# Substitutions at the interface between a minibinder and a DUF192 protein

The surface covered by the binder consisted mostly of loops, with an exposed tryptophan, several prolines and aliphatic side chains, and an arginine on a neighbouring helix. It belonged to the target, a DUF192 domain-containing protein from Rhodospirillales. The 65-residue minibinder met it with an N-terminal loop and two helices. All structures and binding outcomes described here were predicted by computation, and none came from an assay.

Target sequence: MALTLCPQEARAGESPRASDDAPLSGRANEIRFERSELTIATARGAHRFRVELALRPEQQRQGLQHRPFLAEDAGMLFVYDQPGPISMWMLNTLIPLDMIFIGANGRIVNIAERTRPKSLVTIPSAGPALAVLEVLGGTSARLGIRPGERVIHPLLVER

Starting binder sequence: MAMGNGNKEDFIEMLKIKYKFIIKLYKNGKSNEKDIEELKELIKDFIKGLKFFIYYLKWKFKKKQ

Predicted starting complex, target first:
Amino acid sequence: MALTLCPQEARAGESPRASDDAPLSGRANEIRFERSELTIATARGAHRFRVELALRPEQQRQGLQHRPFLAEDAGMLFVYDQPGPISMWMLNTLIPLDMIFIGANGRIVNIAERTRPKSLVTIPSAGPALAVLEVLGGTSARLGIRPGERVIHPLLVER
Amino acid sequence: MAMGNGNKEDFIEMLKIKYKFIIKLYKNGKSNEKDIEELKELIKDFIKGLKFFIYYLKWKFKKKQ
């Protein structure tokens, strides 16, 4: 019903000043992402994240570009059709991220921590991966998330 | 932009975008040390990207043996 994905609610500052010049009608915002929940099981406990799903190529190409903010428990889960080498970068990405590469067995292959905003430098998976979880930079260190730990999500089925 | 495993078109597109930025920096920004260092970094990374693309191709064709 209605605008289910507009939690910041309505127009907080409904003054028609120059600040409302934003063409947030967002022709650049046509790509939408379904939401889901994800858990990482670590030696320190289970950590839950609210994630957007990047499943189609156009979603994956956009990723978290142009996002000025990402909450500490928010992220984006990129899921690909089959396992293989994955390469990521920070094009048009304004906030530092941790990139958590996840194998077909649902376990973390490697983590690129605190990636540099706007950098075009290639960030490769260390081995075949099926998915990537992007979260706010520093999250992995703060929560003790390490390679080998299990990521639990319906799209990541361990064999 | 997060381009993952899936197809060579995404790898090629990444390389094309990197190449464009390298050219842009070469034309516009050689006047200070930060731009020169960024250019060197991008060139090194472009070469790494080519090597990673070759690795991706080898991985892909290894499943045919």

Each trial modified the parent sequence, meaning the best design up to that point, and substitutions were carried forward only where stated.

## The N-terminal loop and helix 2

In trial 1, the binder carrying N5H, D45G and G49Y was predicted to underperform the parent sequence. The binder shifted, and its loop residue 5 left target Q82, G84 and P85 to pack against target G63, F78 and W89 and hydrogen-bond to T93 and E134. On binder helix 2, G45 lost the aspartate's hydrogen bonds to target T122, while Y49 made little contact. That loss may have outweighed the histidine's gains, although no substitution was isolated.

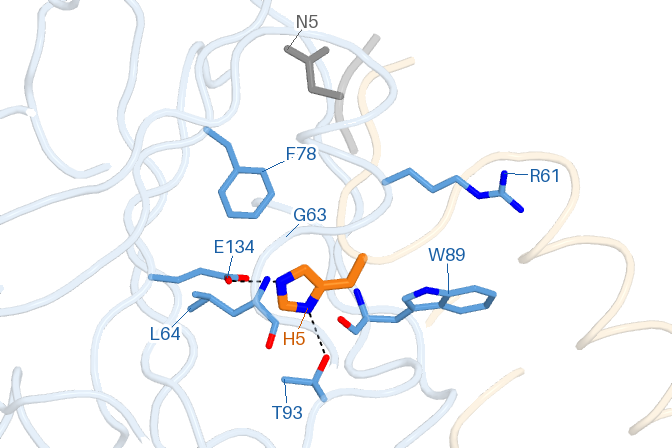
N5H among target R61, G63, L64, F78, W89, T93 and E134, with the old binder laid onto the new pose (old side chain gray, new orange, target blue). Only one of the repeated predictions is pictured each time, with dashes for its possible hydrogen bonds; some don't hold up in repeat predictions, and the text doesn't count them.

For G4L and I17T in trial 2, the verdict on predicted binding was steady. Binder position 4 gave up a backbone hydrogen bond to target Y80 and only grazed target P85. On helix 1, the smaller threonine still rested against target W89.

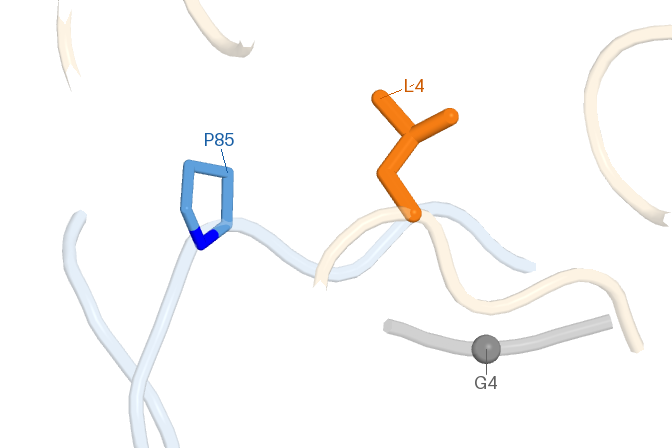
G4L beside target P85, with the old binder laid onto the new pose.

Trial 3, M1R with D45Q, likely brought no change in predicted binding. In a shifted pose, binder R1 kept contact with target R61 and Q65 and added Q62 and L91, while binder F52 lost some packing. Binder Q45 preserved the hydrogen bonds to target T122, suggesting that they did not require a negative charge.

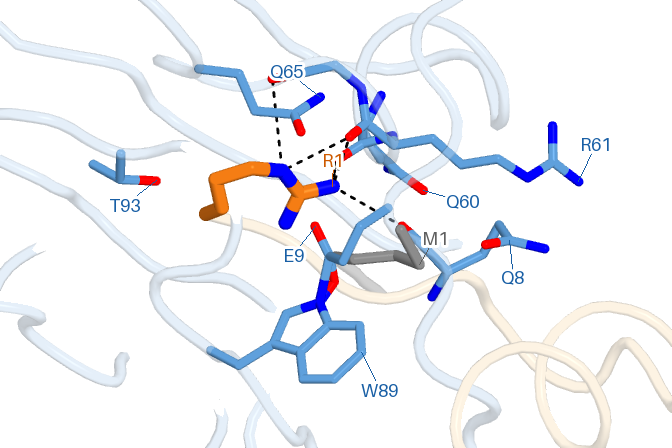
M1R near target Q60, R61, Q62, Q65 and W89, with the old binder laid onto the new pose.

In trial 4, the binder carrying G49A and Y56M was predicted to outperform the parent sequence, and both were kept. The pose shifted, and binder M56 packed against target P85, which the tyrosine had only brushed. Binder A49, like the glycine, hardly reached target T122. Flexible methionine may have fitted the proline ring better, or alanine may have stabilized helix 2.

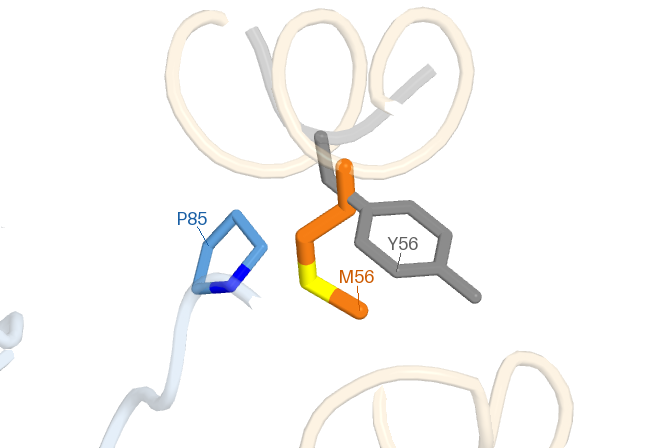
Y56M beside target P85.

The verdict for N5A and K60H in trial 5 was improved predicted binding, and both were carried forward. Binder position 5 lost its hydrogen bonds to the backbone of target Q82, P83 and P85, while H60 on helix 2 came into light contact with target P83 and P85. These contacts did not explain the gain, although the loop may have settled better, as binder M1 gained a backbone hydrogen bond to target E134.

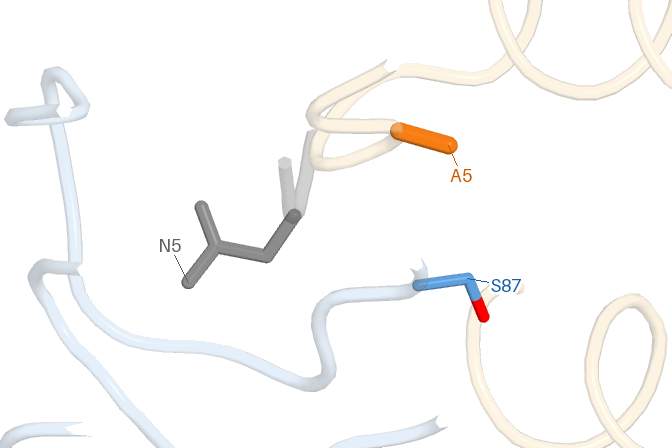
N5A beside target S87, with the old binder laid onto the new pose.

## The helices against target R61 and L120

Trial 6, D10W with K18R, pointed to far worse predicted binding. On helix 1, tryptophan replaced a salt bridge to target R61 with packing alone. Binder R18 reproduced the lysine's contacts with target W89, L120 and T122. The lost charge pair was thus the likelier cause, though neither substitution was tested alone.

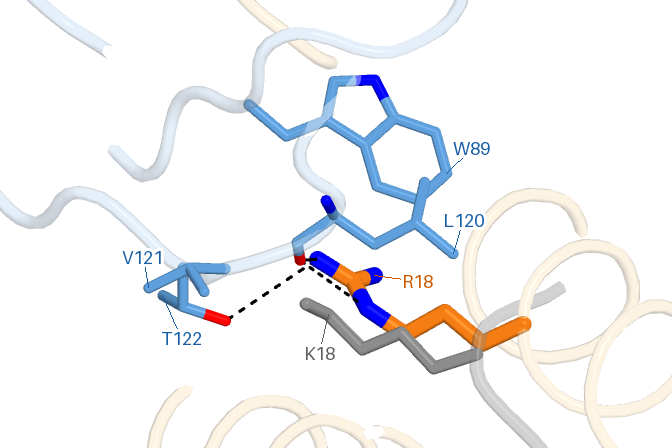
K18R among target W89, L120, V121 and T122.

In trial 7, the binder carrying E9A, F21Y and L42Y was predicted to match the parent sequence. Binder position 9 stayed off the target, and Y21 lay against target L120 as the phenylalanine had. Binder Y42 turned a marginal contact into packing with target L120 and V121 and a hydrogen bond to the L120 backbone. Packing lost at binder M3 and E41 may have offset this.

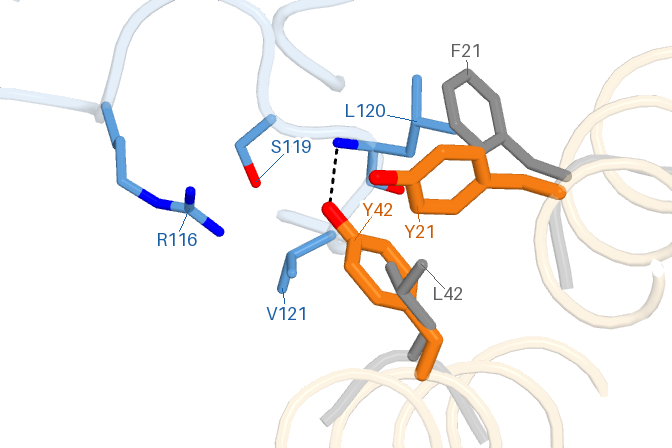
L42Y and F21Y near target R116, S119, L120 and V121.

## Around target W89 and E134

For M3H in trial 8, predicted binding held steady. The histidine lay against target R61 and W89 just as the methionine had, while binder M1 lost its backbone hydrogen bond to target E134.

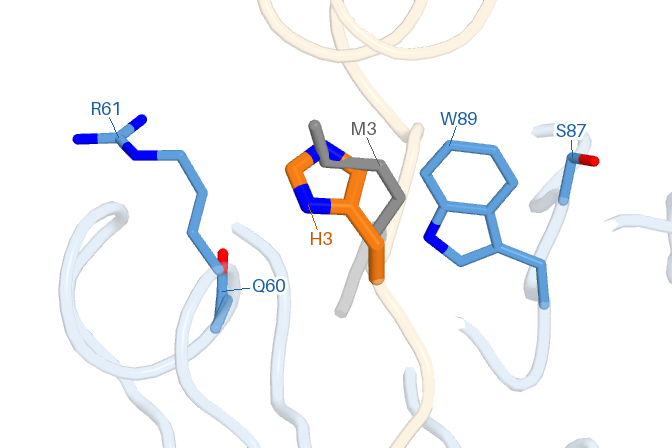
M3H near target Q60, R61, S87 and W89.

Trial 9, combining A2P, M3H and M14I, pointed to better predicted binding, and all were retained. This time binder H3 reached target G63, F78 and M88, hydrogen-bonded to E134, and paired its backbone with those of target R61 and W89. Binder P2 packed against target R61, binder I14 kept the methionine's contact with target W89, and binder E13 gained a salt bridge to target R61. Because M3H alone had been neutral, its new position appeared to depend on the accompanying substitutions, plausibly through proline restricting the loop.

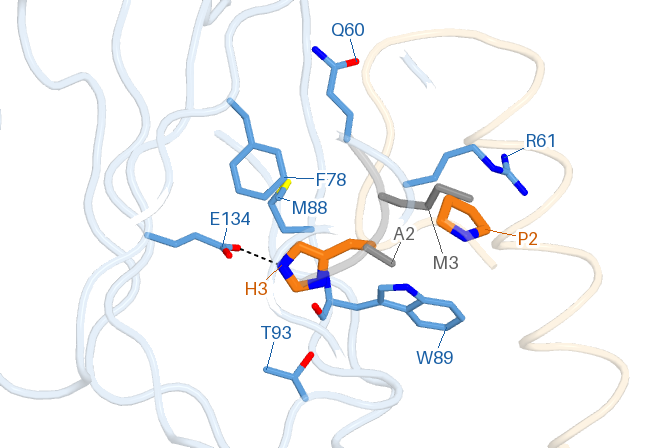
M3H and A2P among target Q60, R61, F78, M88, W89, T93 and E134.

In trial 10, the binder carrying G6V and K18Y was predicted to bind less well than the parent sequence. Binder V6 gained packing with target Y80 and I86, and binder Y18 still engaged target W89, L120 and T122. However, its hydrogen bond to T122 involved the backbone instead of the side chain, and binder D10 lost its salt bridge to target R61. The added bulk may have disturbed the surrounding fit.

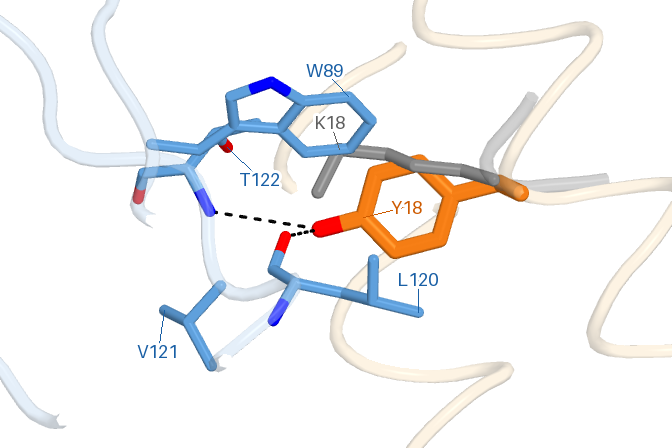
K18Y among target W89, L120, V121 and T122.

The verdict for H3D and I17L in trial 11 was greatly worsened predicted binding. Binder D3 stayed against target G63 and F78 but placed a negative charge beside target E134, the histidine's former hydrogen-bond partner. Binder E13 also lost its salt bridge. As binder L17 kept contact with target W89 and added L91, charge repulsion was the more plausible cause.

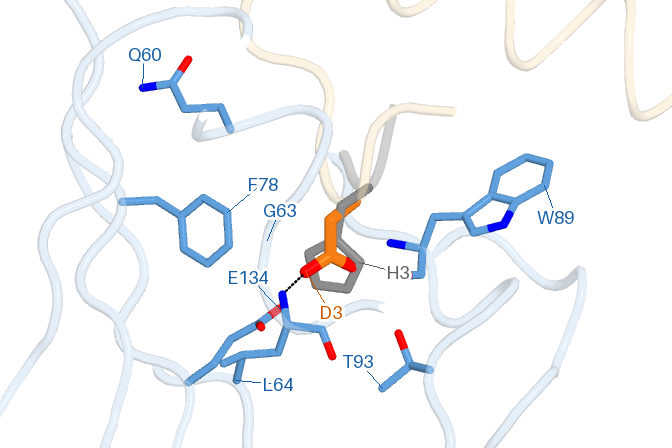
H3D among target Q60, G63, L64, F78, W89, T93 and E134.

## Along the target's P85 and T122 loops

Trial 12, combining F11L, F52L and M56P, pointed to far worse predicted binding. Binder F52 had covered target P85, I86, S87 and P124, with binder F11 on target S87 and binder M56 on target P85. None of the replacements held a stable contact, and the binder adopted a different pose. Both the loss of broad aromatic surfaces and a helix-breaking proline could have contributed.

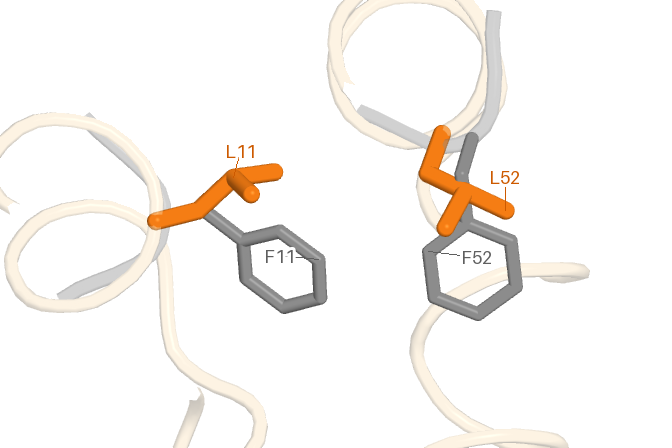
F52L and F11L, with the old binder laid onto the new pose and no target residue close enough to draw.

In trial 13, the binder carrying I36L matched the parent sequence in predicted binding. Neither side chain at this helix 2 position made lasting contact with the target.

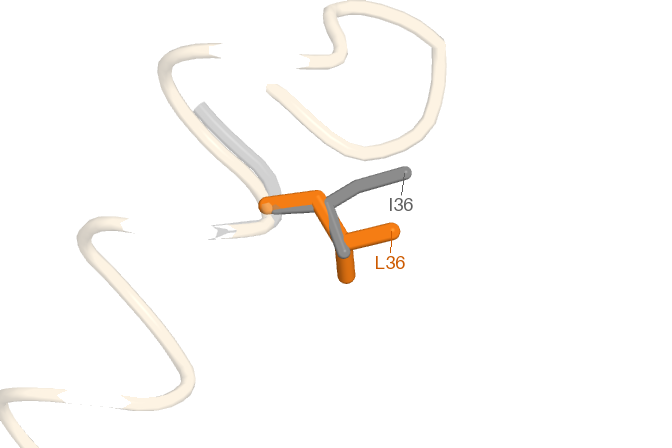
I36L, with no target residue close enough to draw.

For H3Y, I17L and F21R in trial 14, predicted binding worsened. The pose shifted, and binder Y3 left the site beside target F78 and E134, making only a backbone hydrogen bond with target S87. Binder L17 stayed on target W89, while binder R21 kept target L120 but lost L91. Tyrosine may have been too large for the histidine's site, and arginine may have suited the leucines poorly.

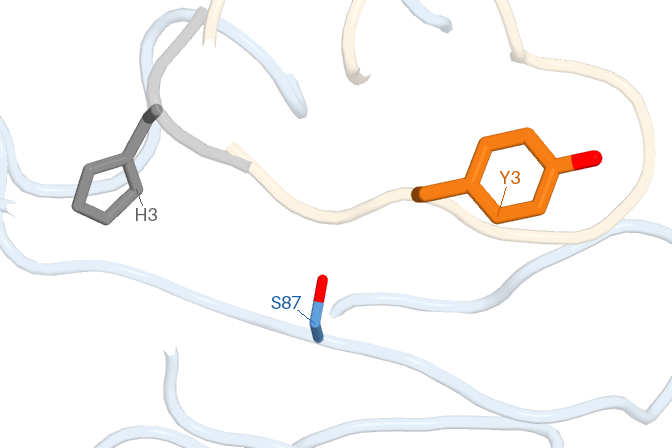
H3Y beside target S87, with the old binder laid onto the new pose.

Trial 15, D45W alone, pointed to far worse predicted binding. The aspartate had packed against target V121 and hydrogen-bonded to the backbone of target T122. The variant could not be placed reliably, so its contacts were unknown, but a bulky ring probably could not fill that compact polar role.

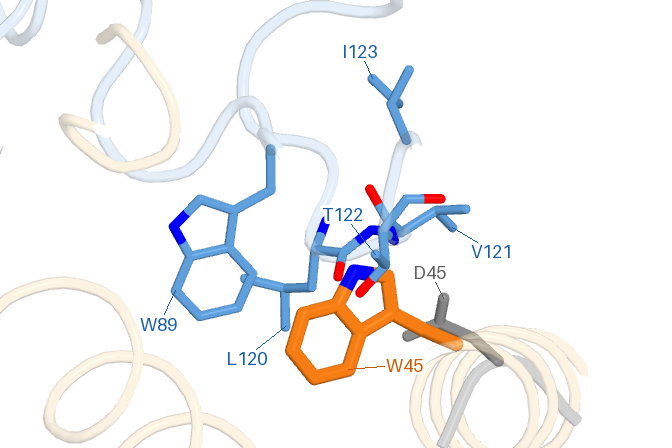
D45W laid onto the earlier design's pose, near target W89, L120, V121, T122 and I123.

In trial 16, the binder carrying K48F was predicted to outperform the parent sequence, and the substitution was kept. The lysine had made no stable contact, whereas the phenylalanine lay against target T122 and P124, probably burying the threonine methyl group and the proline ring. Binder H60 also gained packing and a hydrogen bond with target Q82.

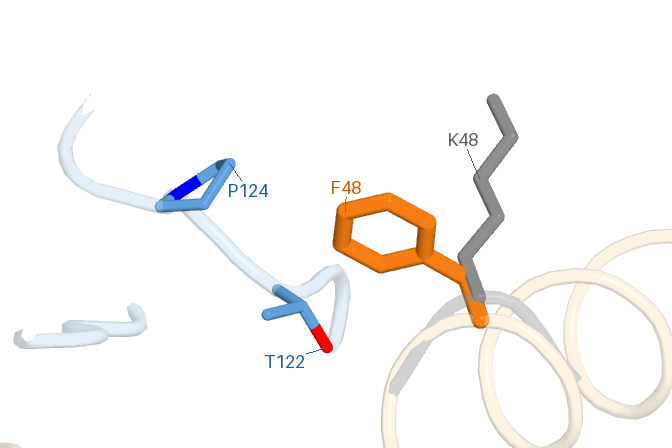
K48F beside target T122 and P124.

## The whole interface

The best design came from trial 16 and carried A2P, M3H, N5A, M14I, K48F, G49A, Y56M and K60H. It was predicted to bind far better than the starting binder, and its interface was modelled with confidence.

Final binder sequence: MPHGAGNKEDFIEILKIKYKFIIKLYKNGKSNEKDIEELKELIKDFIFALKFFIYMLKWHFKKKQ

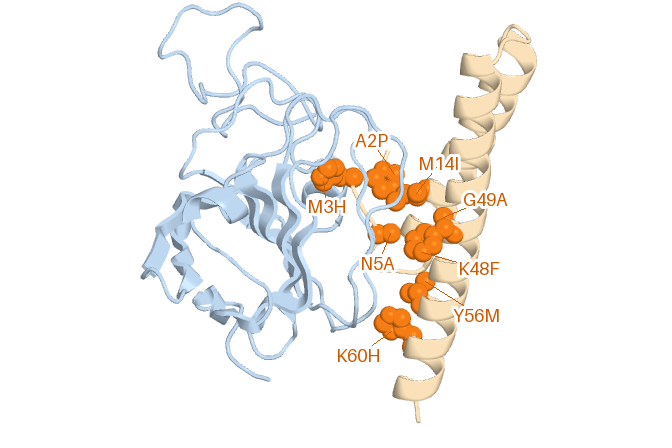
The final complex, with the target pale blue, the binder pale orange and side chains that differ from the start as orange spheres.

In the binder's N-terminal loop, the predictions favored histidine at position 3, reaching target F78 and E134 when accompanied by P2 and I14. On helix 1, the favored designs had acidic residues at 10 and 13 facing target R61, aliphatic residues at 14 and 17 on target W89, lysine at 18 bonding to target L120 and T122, and an aromatic ring at 21. On helix 2, they had a modestly sized hydrogen-bonding residue at 45, phenylalanines at 48 and 52 around target P124, and large hydrophobic side chains at 55, 56 and 59 around target P85.

The predictions most directly disfavored tryptophan at binder position 45. Combined substitutions also argued against aspartate or tyrosine at 3, loss of the acid at 10, glycine at 45, and replacing the rings at 11 and 52 with leucine alongside a proline at 56.